Side-chain substitutions in a minibinder against a Kwoniella protein

The target is a ubiquitin-like domain-containing protein from Kwoniella.

Target sequence: MSPNKEIQVTLYEIKRVENGRPVCDNKPYPSTIRMNEKLEMLFNKWQKEREPETPLREFEFLLYQRRHDEPETGMTSGGGQSPNKGAIRLKGDQTPEQVHMQDGARIFVKREDLQCSTEQEPQVA

Starting minibinder sequence: QEFPFSFDNEEETEISAEIMEVLYGENAPEVWLRISEKNGSPILHRFAKKYYPKYADEFERIYRARQ

The two are predicted to dock like this:
């Protein structure tokens, strides 16, 4: 059993979207975590170092798991409505083992309200 | 300092594809198509063949229209 194995992870913050194009922080956040360690340890460290003025709960953390060189498609071949199977929303009480995180994983961080499709802001009178 | 998408090498293209899946899910190919119509990048064309083979013909058409 190797639940204490350390893996390398990198967090990438998506700051905003401009004309459909994501704009990211230019400094990836490399770190390590043990397979049996709660992800909140990693998320808190990232938040303290990169976004200390924004509460952690305003962010969501997404793990993407894409299989390289998929023979048919890079996505589900069912053709139906597939869930976002390439992106798993991570929670702080989970461990890398529970979500089957691999060494070298990329974790994408964004504000939960980043969806810039239709936002209604109160108008300033 | 911030940067938009980069397609200068395979790793940056892969990271960009992952970001688009994170943001748009199953709609990611359509967003790529709209971005491609505006820019016509040869790199976007190669990206489509690798990550969205279902849409490769559409990306090819857009790329050729901009040559």
């Amino acid at each position: 059993m190797s639940p204490n194995k350390e893996i390398q992870v990198t967090l990438y913050e998506i700051k905003r979207v401009e004309n459909g194009r994501p704009v990211c922080d230019n400094k990836p956040y490399p770190s390590t975590i043990r397979m049996n360690e709660k992800l909140e340890m990693l998320f808190n460290k990232w938040q303290k170092e990169r976004e200390p003025e924004t509460p952690l709960r305003e962010f969501e953390f997404l793990l993407y798991q894409r299989r390289h060189d998929e023979p048919e498609t890079g996505m589900t071949s069912g053709g139906g409505q597939s869930p976002n199977k390439g992106a798993i929303r991570l929670k702080g009480d989970q461990t890398p083992e529970q979500v089957h995180m691999q060494d070298g994983a990329r974790i994408f961080v964004k504000r939960e309200d980043l969806q810039c499709s239709t936002e209604q802001e109160p108008q300033v009178a | 300092q911030e940067f938009p998408f980069s397609f200068d090498n395979e790793e940056e293209t892969e990271i960009s594809a992952e970001i688009m899946e994170v943001l748009y899910g199953e709609n990611a190919p359509e967003v790529w198509l709209r971005i491609s119509e505006k820019n016509g990048s040869p790199i976007l064309h190669r990206f489509a063949k690798k990550y969205y083979p279902k849409y490769a013909d559409e990306f090819e058409r857009i790329y050729r229209a901009r040559q």

All structures and binding changes described here are computational predictions, not experimental observations.

The first design changes binder Phe7 to Tyr, Glu21 to Asp, Trp32 to Met and Lys38 to Arg. Of the old residues, only Glu21 engages the target appreciably, touching its Tyr64 and forming a salt bridge with its Arg66. The binder ends up with better predicted binding, and this becomes the parent sequence. Asp21 hydrogen-bonds to target Tyr64, and Arg38 to target Asn19 and the Thr118 backbone; either may contribute.

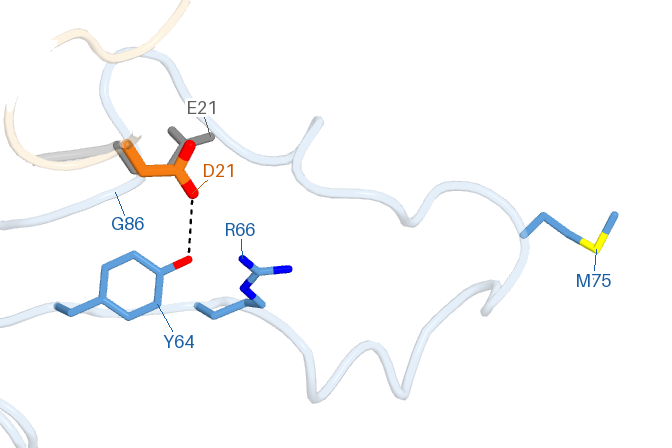
Glu21 to Asp, with the old side chain gray, the new one orange, and target residues including Tyr64 and Arg66 blue. The close-ups each come from a single predicted structure, whose polar contacts are dashed; the description keeps to bonds found in a majority of the models.

Tyr24 to Gln and Ile35 to Asn alter two binder residues resting against target Gly20, whose backbone Tyr24 also hydrogen-bonds. Predicted affinity declines sharply, and the parent sequence stays. No reliable binding geometry emerges, perhaps because small amides cannot replace the aromatic and aliphatic surfaces.

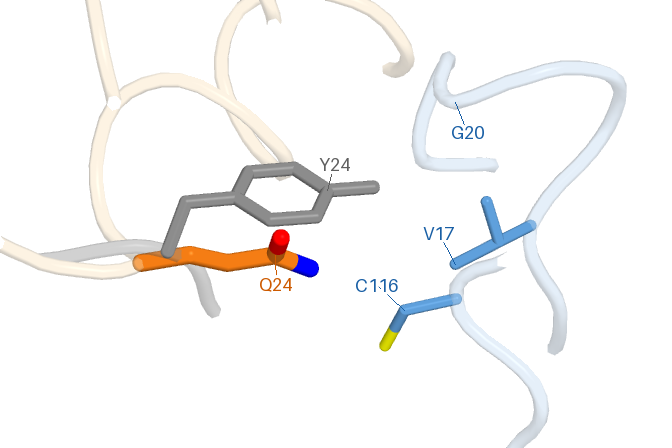
Tyr24 to Gln, overlaid on the parent pose near target Val17, Gly20 and Cys116.

The next design combines Pro4 to Ile, Val22 to Thr and Ile35 to Val. The old residues touch target Pro22, Leu62 and Phe108, and Gly20 and Arg21, respectively. Predicted binding moves upward, and all three substitutions join the parent sequence. In a shifted pose, Ile4 lies against target Arg21 and Val23, Thr22 adds target Ala87, and binder Tyr7 hydrogen-bonds to the target Gly20 backbone in place of binder Tyr24. The gain may reflect this overall refitting.

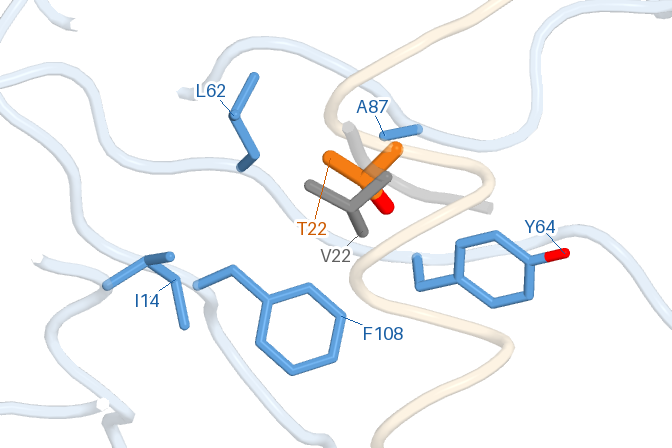
Val22 to Thr beside target Leu62, Ala87 and Phe108.

Glu18 to Arg is paired with Thr22 to Met. Glu18 touches target Tyr64 and Phe108 and forms a salt bridge with target Arg106; Thr22 also meets Phe108. What the pair does is reduce predicted binding, so it is dropped. Arg18 pairs with target Glu70 instead, and neither new residue touches Phe108, plausibly a poor exchange.

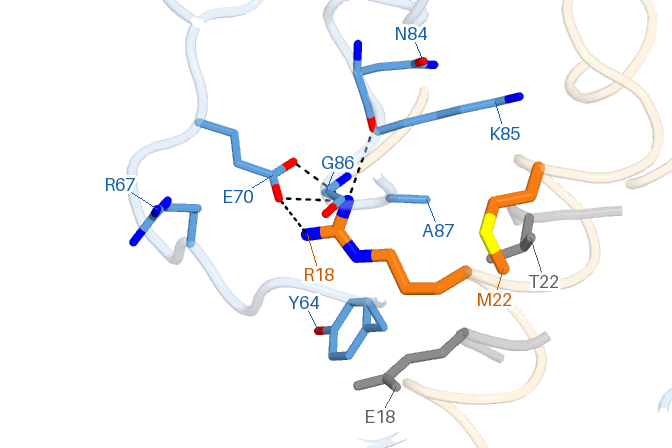
Glu18 to Arg and Thr22 to Met near target Tyr64, Glu70 and Ala87.

Thr22 to Met recurs with Tyr7 to His and Val35 to Thr, which replace two neighbors of target Gly20. In short, much worse binding is expected, and the parent sequence stands. The binder shifts, His7 lacks the hydrogen bond to Gly20, and Met22 again misses target Phe108, suggesting that methionine fits this site poorly.

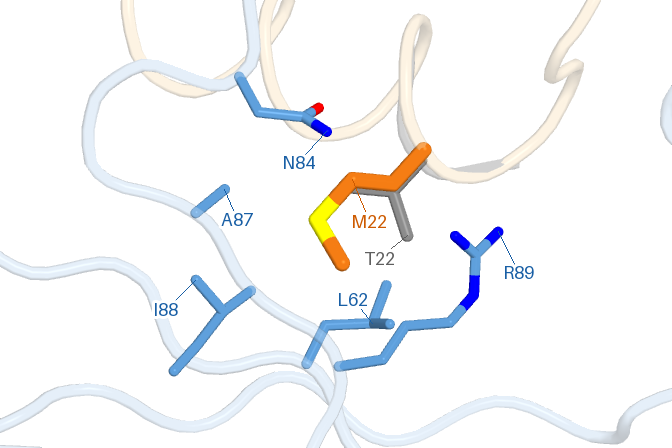
Thr22 to Met near target Leu62 and Ala87, with the old binder overlaid on the new pose.

Another design makes Glu18 to Leu, Leu23 to His and Tyr51 to Pro. Glu18 pairs with target Arg106, Leu23 meets target Lys110 and Cys116, and Tyr51 grazes target Tyr64 and Arg66. The binder ends up far worse in predicted binding and is set aside. It cannot be placed with confidence; the missing carboxylate or a helix-disrupting proline could be responsible.

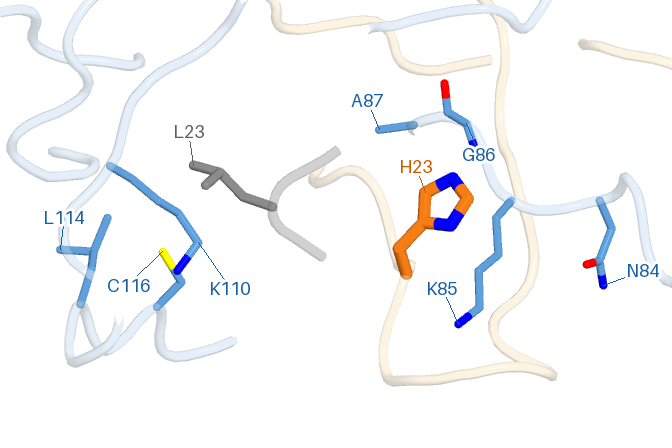
Leu23 to His, overlaid on the parent pose near target Lys110, Leu114 and Cys116.

Ile4 to Trp, Glu18 to Lys, Met20 to Tyr and Tyr24 to Phe come together. Apart from Glu18, the old residues all lean on the target hairpin between Val17 and Val23. For this variant, computed affinity declines steeply, and nothing is kept. Its pose is uncertain, but larger rings may crowd the hairpin, and lysine may repel target Arg106.

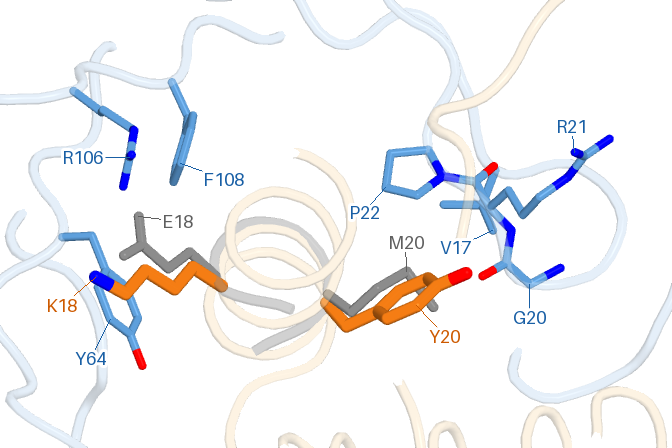
Glu18 to Lys and Met20 to Tyr, overlaid on the parent pose near target Val17, Pro22 and Arg106.

Phe5 to Tyr accompanies Arg34 to Glu. Phe5 contacts target Tyr12, Pro22 and Cys24, while Arg34 only brushes target Glu119. The predicted direction for binding is upward, and both substitutions enter the parent sequence. Tyr5 retains the Tyr12 and Cys24 contacts and a backbone hydrogen bond to Pro22, Glu34 skims target Thr118, and binder Tyr51 settles against target Arg66. These small differences do not clearly explain the gain.

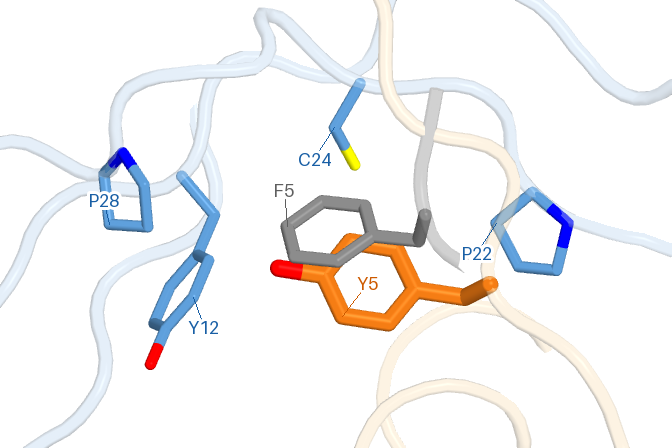
Phe5 to Tyr among target Tyr12, Pro22, Cys24 and Pro28.

Glu2 to Arg, Phe3 to Asp and Ile4 to Val rewrite the binder's first strand. Glu2 forms a salt bridge with target Arg16, Phe3 pairs backbones with target Cys24, and Ile4 covers target Arg21 and Val23. Their effect is to reduce predicted binding greatly, and they are discarded. No dependable pose results, possibly because Arg2 faces a like charge and aspartate favors strands poorly.

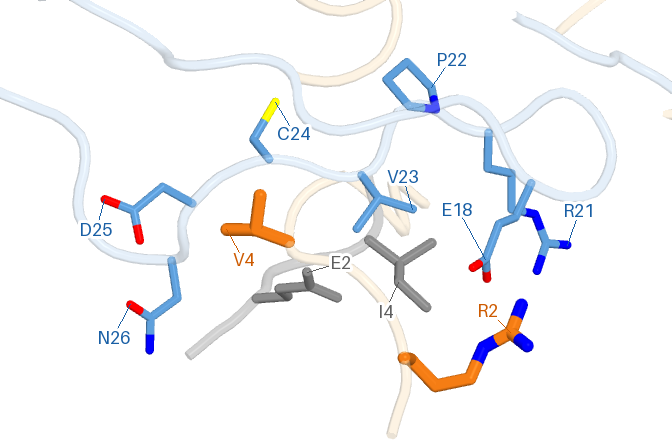
Ile4 to Val and Glu2 to Arg, overlaid on the parent pose near target Arg21, Val23 and Cys24.

The next design carries Tyr5 to Phe, Tyr7 to Phe, Thr22 to Asp and Val35 to Ile. Tyr5 touches target Tyr12, Tyr7 and Val35 touch target Gly20, and Thr22 sits on target Leu62, Ala87 and Phe108. In brief, the prediction is much worse binding, leaving the parent sequence unchanged. The pose shifts, and Phe7 loses the hydrogen bond to Gly20. Asp22 pairs with target Arg89 but approaches target Glu60, and binder Glu14 and Glu18 lose target Arg106. A charge probably suits the nonpolar patch badly.

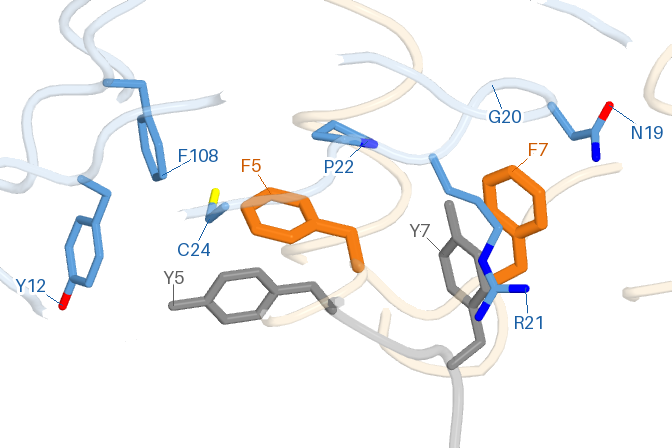
Tyr5 to Phe and Tyr7 to Phe near target Tyr12, Gly20 and Arg21.

Glu18 to Phe, Thr22 to Ile and Val35 to Gln replace two neighbors of target Phe108 and one of target Gly20. The binder ends up with far weaker modelled binding and is not retained. In a shifted pose, Phe18 and Ile22 both touch target Tyr64 and Phe108, but nonpolar contact apparently cannot make up for the salt bridge to target Arg106.

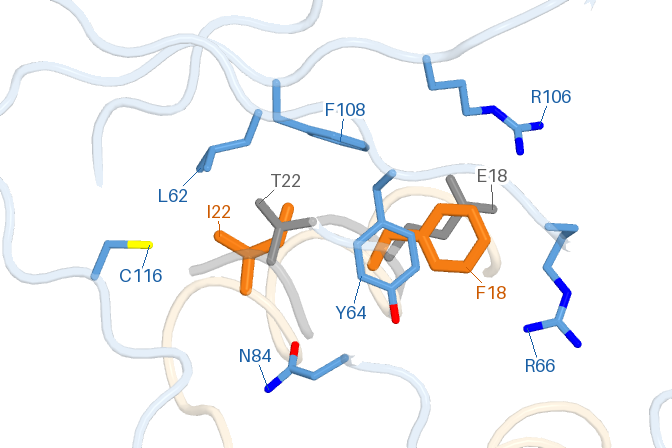
Glu18 to Phe and Thr22 to Ile near target Tyr64, Arg106 and Phe108.

Gln1 to Asn and Phe3 to Leu alter residues whose backbones hydrogen-bond to target Asn26 and Cys24, respectively. Predicted affinity declines, and the parent sequence stays. Both bonds persist, and only the contact of binder Tyr51 with target Arg66 disappears, so the cause is unclear.

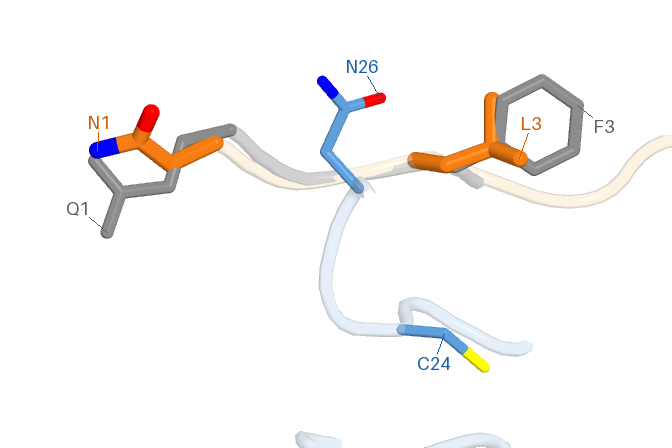
Phe3 to Leu and Gln1 to Asn beside target Cys24 and Asn26.

Glu2 to Lys, Tyr5 to Val and Tyr7 to His change partners of target Arg16, Tyr12 and Gly20, respectively. Computed binding moves steeply downward, and the design is dropped. Val5 and His7 make no lasting contact, while Lys2 takes over from binder Phe3 in pairing with the target Cys24 backbone. The strand seems to slip out of register without its side-chain anchors.

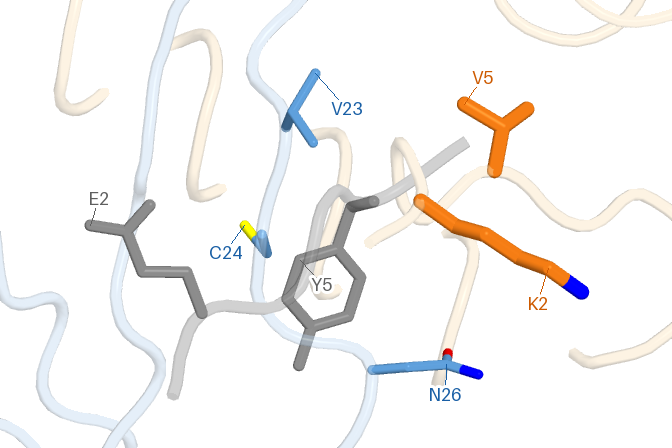
Glu2 to Lys and Tyr5 to Val near target Val23, Cys24 and Asn26, with the old binder overlaid on the new pose.

Glu2 to Asp, Ser16 to Leu and Val35 to Ile involve residues contacting target Arg16, Pro22 and Gly20, in that order. What they do is cut predicted binding sharply, so none is kept. The binder moves, Asp2 touches target Lys15 without bridging to Arg16, and binder Tyr5 loses target Tyr12 and its backbone bond to Pro22. Aspartate may be too short, or the added bulk may displace the hairpin.

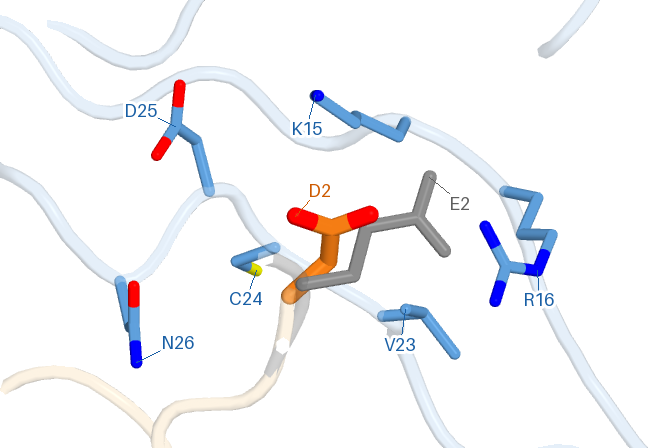
Glu2 to Asp near target Lys15, Arg16 and Val23.

Another design combines Phe3 to Ile, Ile15 to Met, Ile19 to Trp and Tyr24 to Arg. On the target, Phe3 meets Cys24 and Asn26, Ile15 meets Arg106, Ile19 nestles among Ile14, Pro22 and Phe108, and Tyr24 touches Val17 and Cys116. Put briefly, far worse binding is expected, and the parent sequence stands. No trustworthy arrangement is found; tryptophan may be too large for the space Ile19 fills.

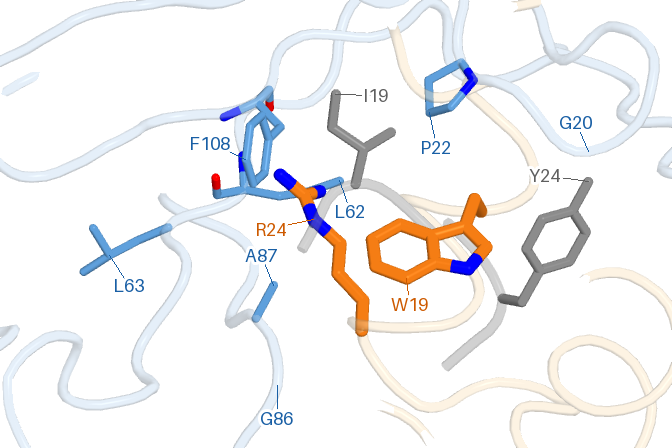
Tyr24 to Arg and Ile19 to Trp, overlaid on the parent pose near target Gly20, Pro22 and Phe108.

Glu18 to Ala, Thr22 to Val and Lys50 to Arg change residues touching target Arg106, Phe108 and Glu72, respectively. The binder ends up with much poorer predicted binding and is set aside. Arg50 gains a salt bridge to Glu72, but the pose shifts, Ala18 and Val22 miss Phe108, and Arg106 pairs with binder Glu11 instead of Glu14 and Glu18. Losing Glu18 plausibly lets the helix slide.

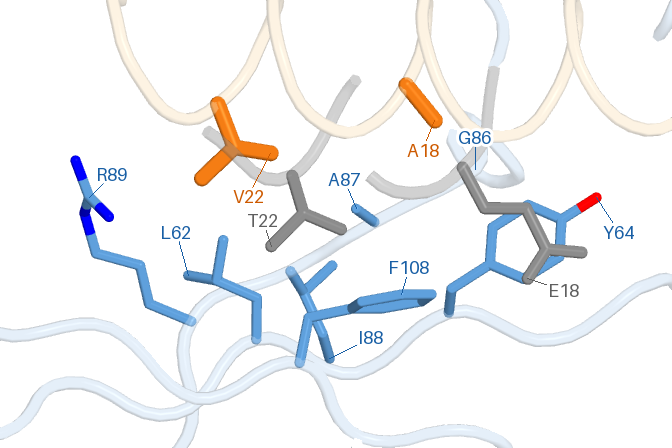
Thr22 to Val and Glu18 to Ala near target Tyr64, Arg89 and Phe108.

Phe3 to Leu, Tyr5 to Phe, Asp21 to Phe and Thr22 to Val replace neighbors of target Asn26, Tyr12, Tyr64 and Ala87, respectively. For this variant, predicted affinity declines, and the parent sequence is retained. In a shifted pose, Leu3 touches target Pro28, Val22 misses Ala87, and Phe21 meets Tyr64 without a hydrogen bond. Any of these may contribute.

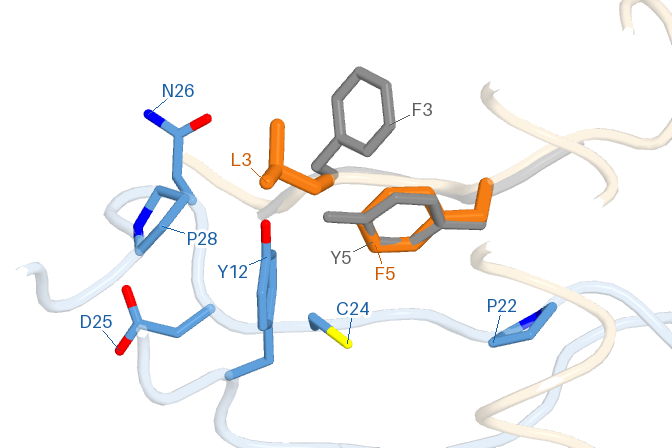
Tyr5 to Phe and Phe3 to Leu near target Tyr12, Cys24 and Pro28.

The best design overall carries Pro4 to Ile, Phe5 to Tyr, Phe7 to Tyr, Glu21 to Asp, Val22 to Thr, Trp32 to Met, Arg34 to Glu, Ile35 to Val and Lys38 to Arg. It is predicted to bind far better than the starting sequence, with a confidently modelled interface.

Final sequence: QEFIYSYDNEEETEISAEIMDTLYGENAPEVMLEVSERNGSPILHRFAKKYYPKYADEFERIYRARQ

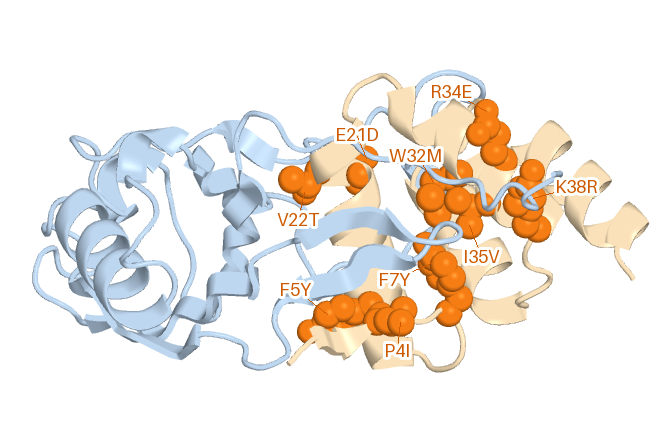
The final complex, with the target pale blue, the binder pale orange and side chains that differ from the start as orange spheres.

The predictions favor a binder that holds two target surfaces, although substitutions always come in groups, so each preference is an inference. Along the target hairpin, they favor backbone pairing with Pro22, Cys24 and Asn26. The binder supports this with Glu2, acidic and long enough to reach target Arg16, nonpolar Phe3 and Ile4, Tyr5 against target Tyr12, and Tyr7 hydrogen-bonded to target Gly20.

On the target sheet, the predictions favor a helix offering Glu18 to target Arg106, Asp21 to target Tyr64, and small, uncharged Thr22 to the target patch of Leu62, Ala87 and Phe108. Binder Ile19, Met20, Leu23, Tyr24 and Val35 supply the surrounding nonpolar contact. The predictions disfavor designs that replace binder Glu2, Glu18 or Tyr24, put a charge or a longer side chain at binder position 22, or add bulk at binder positions 16, 19 and 20.